# Side-chain preferences of a minibinder against multiprotein-bridging factor 1

Multiprotein-bridging factor 1 is a small helix-turn-helix protein. The site considered here is a largely helical surface with adjoining loops, made up of nonpolar side chains together with several polar and charged ones.

Target sequence: MQKRPIQRGRPTGTTTYEAEPAIAFGAAVRDQRTSQGVAQETLAHLAGIERSHMGKIERGEHVPTLPLILKIARALKCSSAHLMALTEAKLAEPAPPKSED

The starting design is a helical minibinder of 85 residues: SKSKKQIVDETVALGTKLAEEKGFGVVVSPEMKAAARAEAAIAYDLFVAEAGQEPSSEEEANAMIKELAEAAQFFLFFFYKHMRQ

Co-folded model of the target and the binder:
């Protein structure tokens, strides 16, 4: 039995909802950062963490602490409530129609 | 004016209420509240360090509680959905 590597390609067809909270948060942070034209290293510096740590957060590999959530929100010039709403949107994407079968 | 302990306690109370109201099925346990309290105490110290002083009015304290509670809500969501697993 072989452990399959995680494929990085986009899902196709009736894409299922991605439920992992850390991934949703990281995606929300990355989307917000890139929409402002902010480099990942710059966000990491403003949040007071290493770039590698910010990278792991954006990929959903680390769950942020409460203080770090606040630092990231402030660095992005938004509230923690706004980041929560963006994260909710990624988690609460409409369930795709059930796969027939 | 409100003490650090009062601000942290109110933060956790409000954050818990917000987390449970969000409809993600979060149920906040005493263990989760204890973790949130520890985290909020750290965040309080960050706010004070940035401001250079403790909140000097009830209005400032209540504004801080609101901001901390929004982050506490998020932390409780992560604790419930991710870290409990």
């Amino acid at each position: 039995m072989q452990k399959r590597p995680i494929q990085r390609g986009r899902p196709t067809g009736t894409t299922t909802y991605e439920a992992e909270p850390a991934i949703a948060f990281g995606a929300a942070v990355r989307d917000q950062r890139t929409s402002q034209g902010v480099a990942q290293e710059t966000l990491a510096h403003l949040a007071g963490i290493e770039r590698s740590h910010m990278g792991k957060i954006e990929r959903g590999e680390h769950v942020p602490t409460l203080p770090l959530i606040l630092k990231i929100a402030r660095a992005l010039k938004c509230s923690s409530a706004h980041l929560m709403a963006l994260t909710e949107a990624k988690l609460a994407e409409p369930a795709p129609p059930k796969s027939e079968d | 004016s409100k003490s650090k302990k009062q601000i942290v306690d109110e933060t956790v109370a409000l954050g818990t209420k917000l987390a449970e109201e969000k409809g993600f099925g979060v149920v906040v346990s005493p263990e989760m509240k204890a973790a949130a309290r520890a985290e909020a105490a750290i965040a309080y110290d960050l706010f004070v360090a940035e401001a250079g002083q403790e909140p000097s009015s009830e209005e400032e304290a209540n504004a801080m509680i609101k901001e901390l509670a929004e982050a506490a809500q998020f932390f409780l969501f992560f604790f419930y959905k991710h870290m409990r697993q």

All structures and outcomes described here are computed, and none comes from measurement. Each variant is made from the best design so far and compared with it.

## 1. A72L

The binder bearing A72L is predicted to stick to the target less well than the starting design. In binder helix 3, both alanine and leucine only graze target L66, which trades a contact with binder A71 for one with binder A43. The extra bulk may disturb nearby packing, and alanine is retained.

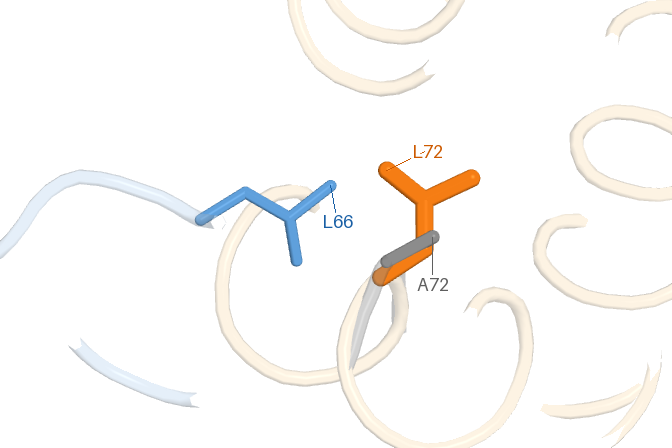
Binder substitution A72L beside target L66, with the old side chain gray, the new one orange and the target residue blue. Throughout, dashed lines are the polar contacts of just the one model drawn; the description keeps to bonds found in a majority of the models.

## 2. F77V

With F77V, the binder likely ranks below the starting design. Binder F77, in helix 3, lies against target M84 and L91, whereas valine makes no lasting contact. The shorter side chain appears unable to reach this nonpolar patch, so F77 stays.

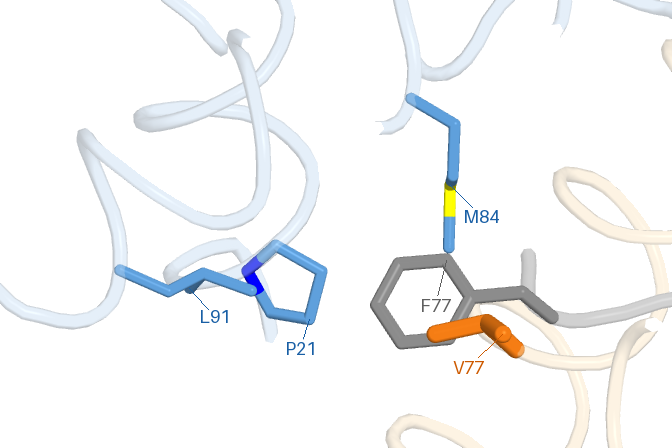
Binder substitution F77V with target P21, M84 and L91.

## 3. F47D and F78W

After F47D and F78W, the binder is expected to hold the target more loosely than the starting design does. In binder helix 2, aspartate replaces packing against target L70 and R74 with a salt bridge to that arginine. In helix 3, tryptophan keeps most of the phenylalanine's partners but exchanges target I69 for A22. Either lost nonpolar contact or the larger ring could be responsible, and neither substitution is kept.

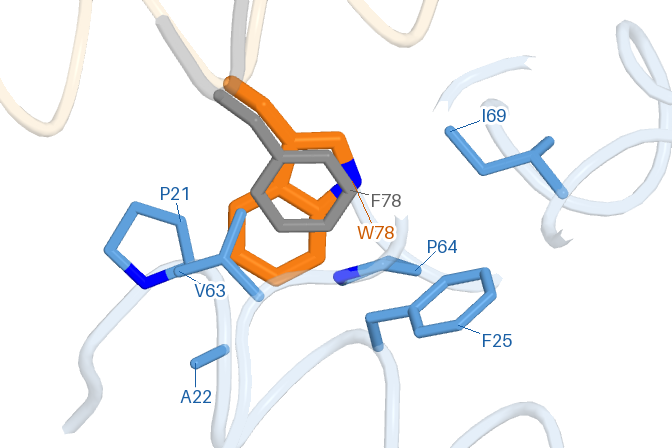
Binder substitution F78W with target P21, A22, F25, V63, P64 and I69.

## 4. F74Y

Set against the starting design, the F74Y variant is predicted to bind far more weakly. Binder F74, in helix 3, sits among target F25, I69, L83, M84 and T87. Tyrosine loses target F25 and L83, and binder F24 parts from target E88. A hydroxyl is costly to bury and lengthens an already large side chain, which probably suits this hydrophobic pocket poorly. The substitution is dropped.

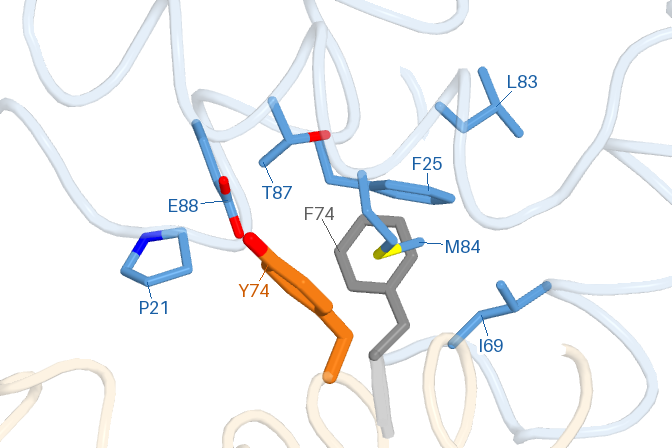
Binder substitution F74Y amid target residues including F25, I69, L83, M84 and T87.

## 5. F74V

The binder bearing F74V is predicted to stick far better than the starting design. Valine keeps target F25, I69 and M84, gives up L83 and T87, and adds S80. Elsewhere, binder F78 exchanges target I69 for A22, and binder L46 loses target P67. A compact aliphatic group may let helix 3 settle more comfortably than a rigid ring allows. This variant becomes the best design so far.

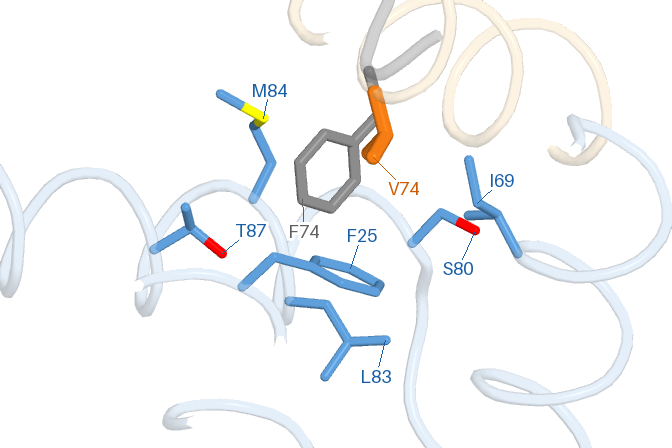
Binder substitution F74V with target F25, I69, S80, L83, M84 and T87.

## 6. F47L and K81F

With F47L and K81F, the binder likely ranks above the best design so far. Binder L47 keeps target L70 but no longer touches R74. In helix 3, binder F81 meets target P21 as the lysine did, and binder F78 regains target I69. An aromatic face is a plausible partner for proline, although the effects of the two substitutions cannot be separated. Both are carried forward.

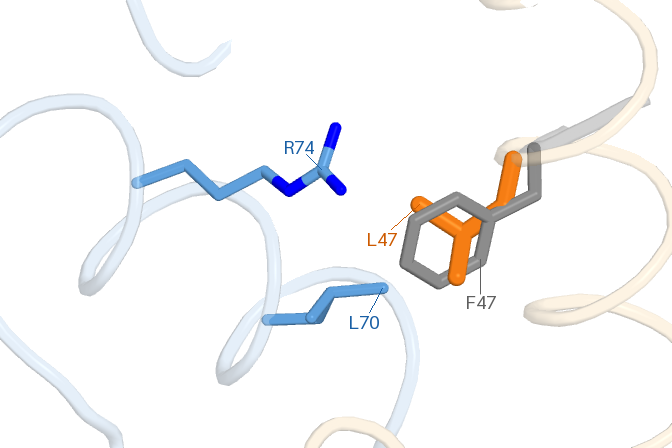
Binder substitution F47L with target L70 and R74.

## 7. F78L

After F78L, the modelled binder holds on more tightly than the best design so far. Leucine retains target P21, F25 and P64 while releasing A22, V63 and I69. Binder E39 now reaches target T65, and binder A72 rests on target L66. The smaller side chain may allow closer seating along this stretch of the target. F78L is kept.

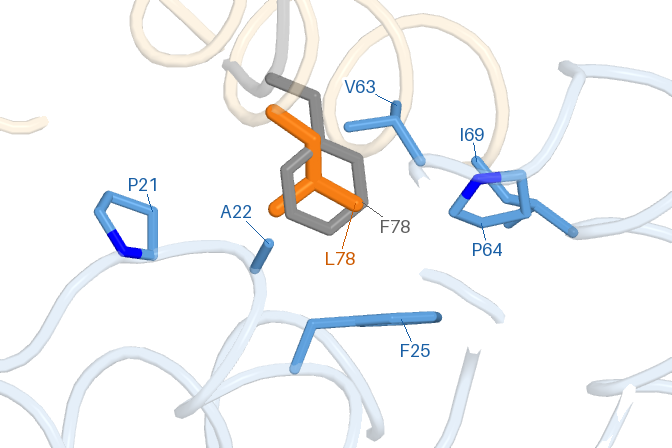
Binder substitution F78L with target P21, A22, F25, V63, P64 and I69.

## 8. Q73W

The Q73W variant and the best design so far are predicted to bind about equally. Binder Q73, in helix 3, touches target M84, and tryptophan adds target A81, while binder K22 loses its packing against target E88. The gain and loss may offset each other, and glutamine remains.

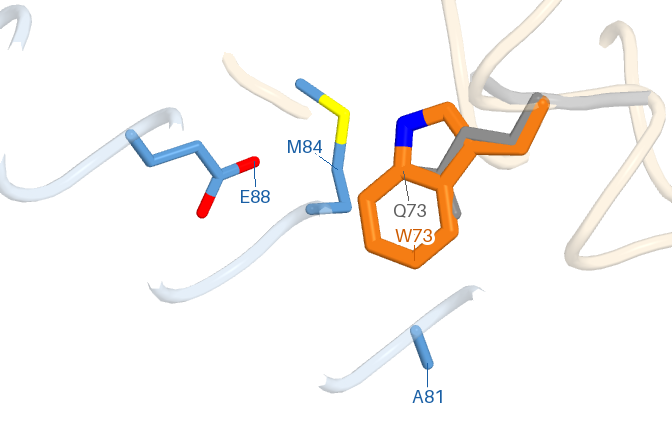
Binder substitution Q73W with target A81, M84 and E88.

## 9. V74F and L78F

The binder bearing V74F and L78F is expected to stick less well than the best design so far. The restored rings reach further residues, target L83 and T87 from position 74 and target V63 and I69 from position 78. Binder H82 also gains target P21 and a hydrogen bond to the backbone of target A22. However, binder E39, E70 and A72 lose target T65, S80 and L66, respectively. The rings may gain local contact at the expense of overall fit, so V74 and L78 stay.

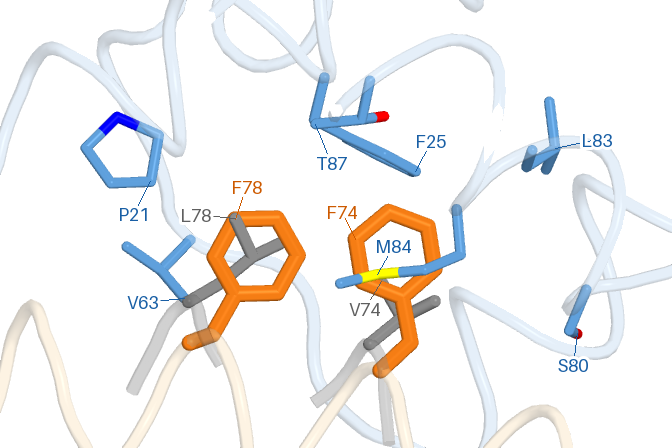
Binder substitutions V74F and L78F with target residues including P21, F25, V63, L83 and M84.

## 10. V74I

With V74I, the binder likely ranks alongside the best design so far. Isoleucine shares valine's partners, target F25, I69, S80 and M84, although binder Q73 loses target M84. The pocket seems to accept an extra carbon without benefit, and valine is retained.

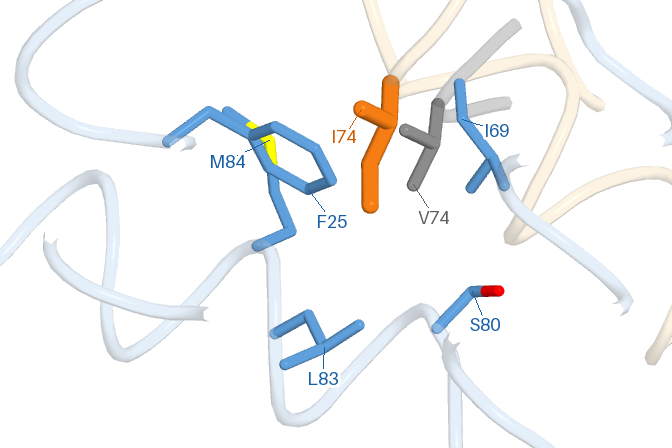
Binder substitution V74I with target F25, I69, S80, L83 and M84.

## 11. I42V and L47E

After I42V and L47E, the binder is computed to hold on about as tightly as the best design so far. In helix 2, binder V42 preserves the contact with target P67. Binder E47 trades packing on target L70 for a salt bridge with target R74, and binder E70 loses target S80. Charge pairing may compensate for the lost nonpolar contact. Neither substitution is adopted.

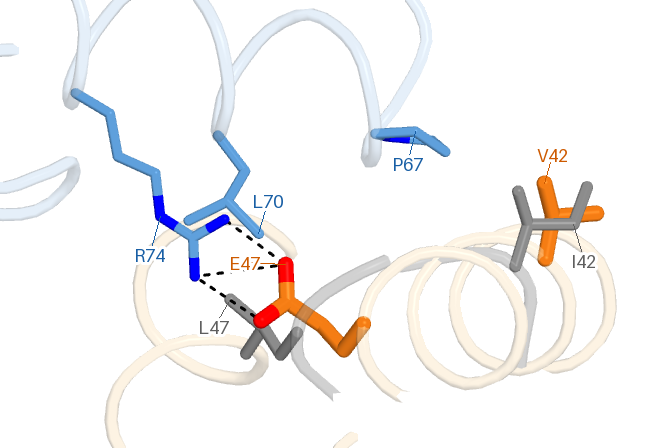
Binder substitutions L47E and I42V with target P67, L70 and R74.

## 12. L47Y and V74M

Compared with the best design so far, the variant with L47Y and V74M has much the same predicted affinity. Binder Y47 lies against target R74 instead of L70. Binder M74 keeps target F25, I69 and M84 and swaps S80 for L83, while binder K22 gains target M84. Flexible methionine may fit where a ring is awkward, though the two substitutions could mask each other. Neither is kept.

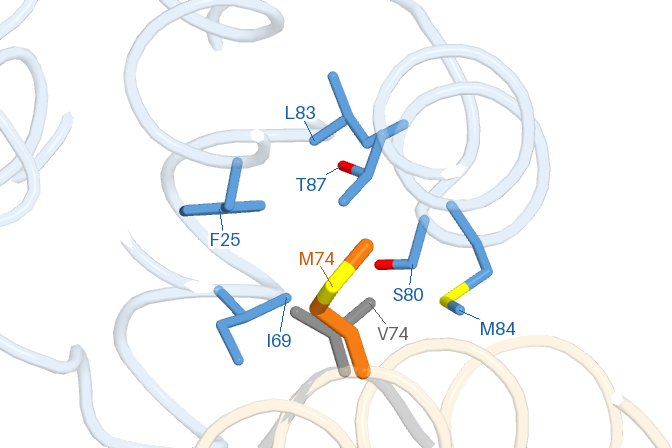
Binder substitution V74M with target F25, I69, S80, L83, M84 and T87.

## 13. F75Y

The binder bearing F75Y is predicted to stick about as well as the best design so far. Either ring at this helix 3 position covers target T65 and L66, and binder L78 picks up target V63. The hydroxyl appears to be tolerated here, unlike at binder position 74. F75 remains.

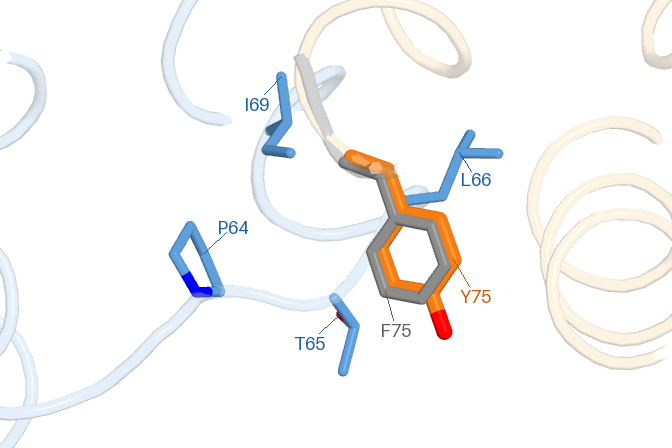
Binder substitution F75Y with target P64, T65, L66 and I69.

## 14. A36L

With A36L, the binder likely ranks level with the best design so far. This helix 2 position only brushes target L66 with either side chain. Target L66 gains binder A43 but loses binder A71 and A72, and binder E70 leaves target S80. The rearrangement brings no evident advantage, and alanine stays.

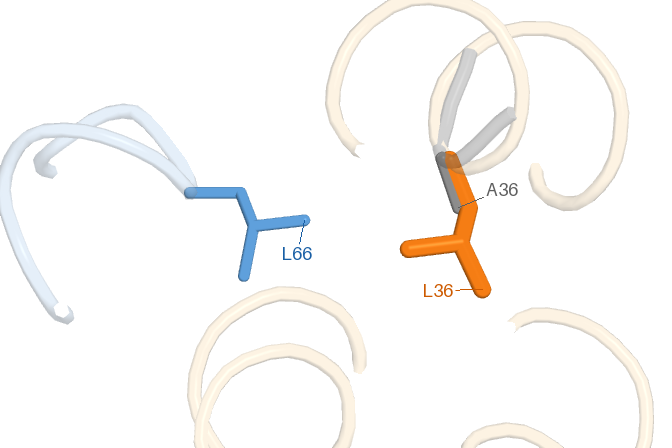
Binder substitution A36L beside target L66, with the old binder superimposed on the new pose.

## 15. E70H

After E70H, the binder's expected hold is about as tight as that of the best design so far. Both side chains reach from helix 3 to target S80 and A81, which suggests that the contact does not need a negative charge. The substitution is not carried forward.

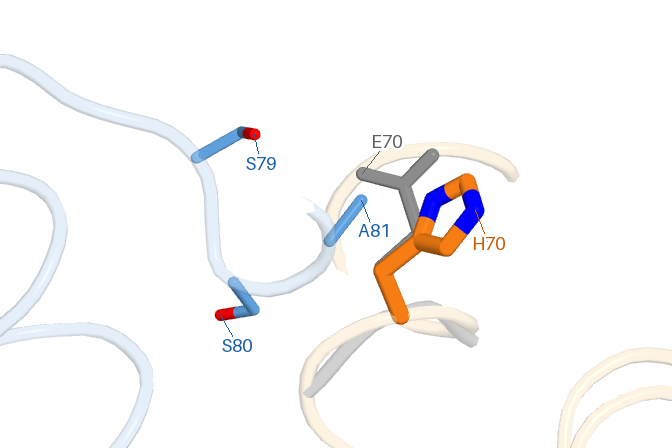
Binder substitution E70H with target S79, S80 and A81.

## 16. L46A

The L46A variant is predicted to bind much like the best design so far. Binder L46, in helix 2, touches target P67 and K71, whereas alanine has no persistent partner. Binder L78 meanwhile gains target V63. The leucine's contacts seem dispensable, but removing them offers no gain, so L46 stays.

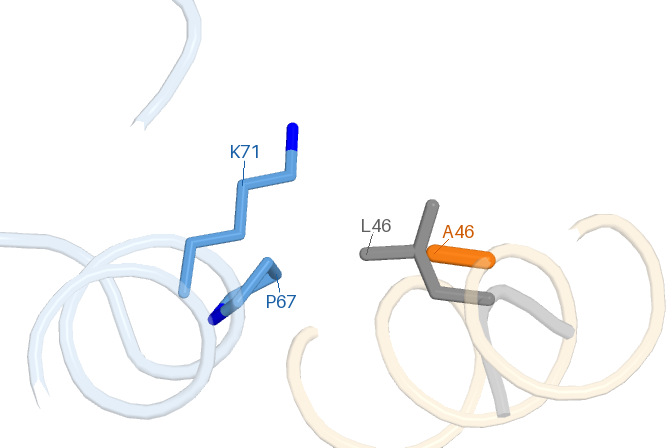
Binder substitution L46A with target P67 and K71.

## 17. E59S and Q85S

The binder bearing E59S and Q85S is expected to stick about as well as the best design so far. Binder position 59, in helix 3, has no stable target contact in either form, and serine at the binder's terminus removes only a glancing approach to target E20. Both positions appear peripheral, and neither substitution is kept.

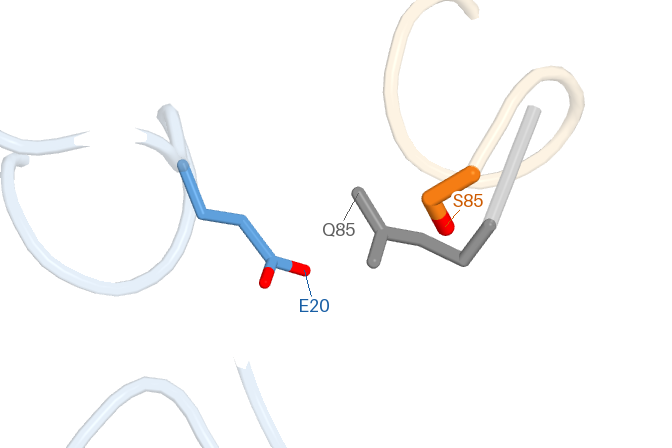
Binder substitution Q85S near target E20.

## The final design and the preferences of the site

The best design overall is variant 7, which carries F47L, F74V, F78L and K81F. It is predicted to bind far better than the starting design, and its interface is modelled with confidence.

Final sequence: SKSKKQIVDETVALGTKLAEEKGFGVVVSPEMKAAARAEAAIAYDLLVAEAGQEPSSEEEANAMIKELAEAAQVFLFLFYFHMRQ

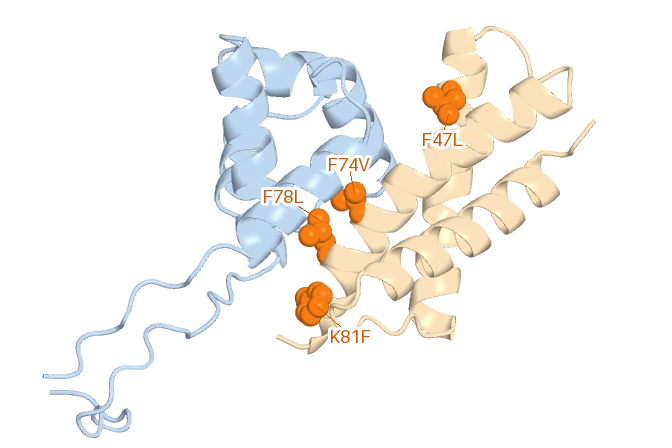
The final complex, with the target pale blue, the binder pale orange and side chains that differ from the start as orange spheres.

The predictions favor a nonpolar face on binder helix 3, with side chains sized to the surface around target F25, I69 and M84. Binder position 74 shows the largest effects and prefers an aliphatic residue: valine or isoleucine, or possibly methionine, which is tested only in a pair. Leucine is favored over phenylalanine at binder position 78, whereas position 77 does better with phenylalanine than valine, probably because it reaches target M84 and L91. Binder L47 and F81, facing target L70 and P21, are favored jointly, though position 47 also accepts glutamate or tyrosine in paired variants.

Around this core, binder E39 hydrogen-bonds to the backbone of target L66, binder K22 pairs with target E88, and binder E50 and E67 pair with target R74. No variant tests these polar contacts directly. Binder positions 36, 42, 46, 59, 70, 73, 75 and 85 tolerate the substitutions tried. On the binder, the predictions argue against aromatic rings at 74, especially tyrosine, against leucine at 72 and valine at 77, and against combining aspartate at 47 with tryptophan at 78.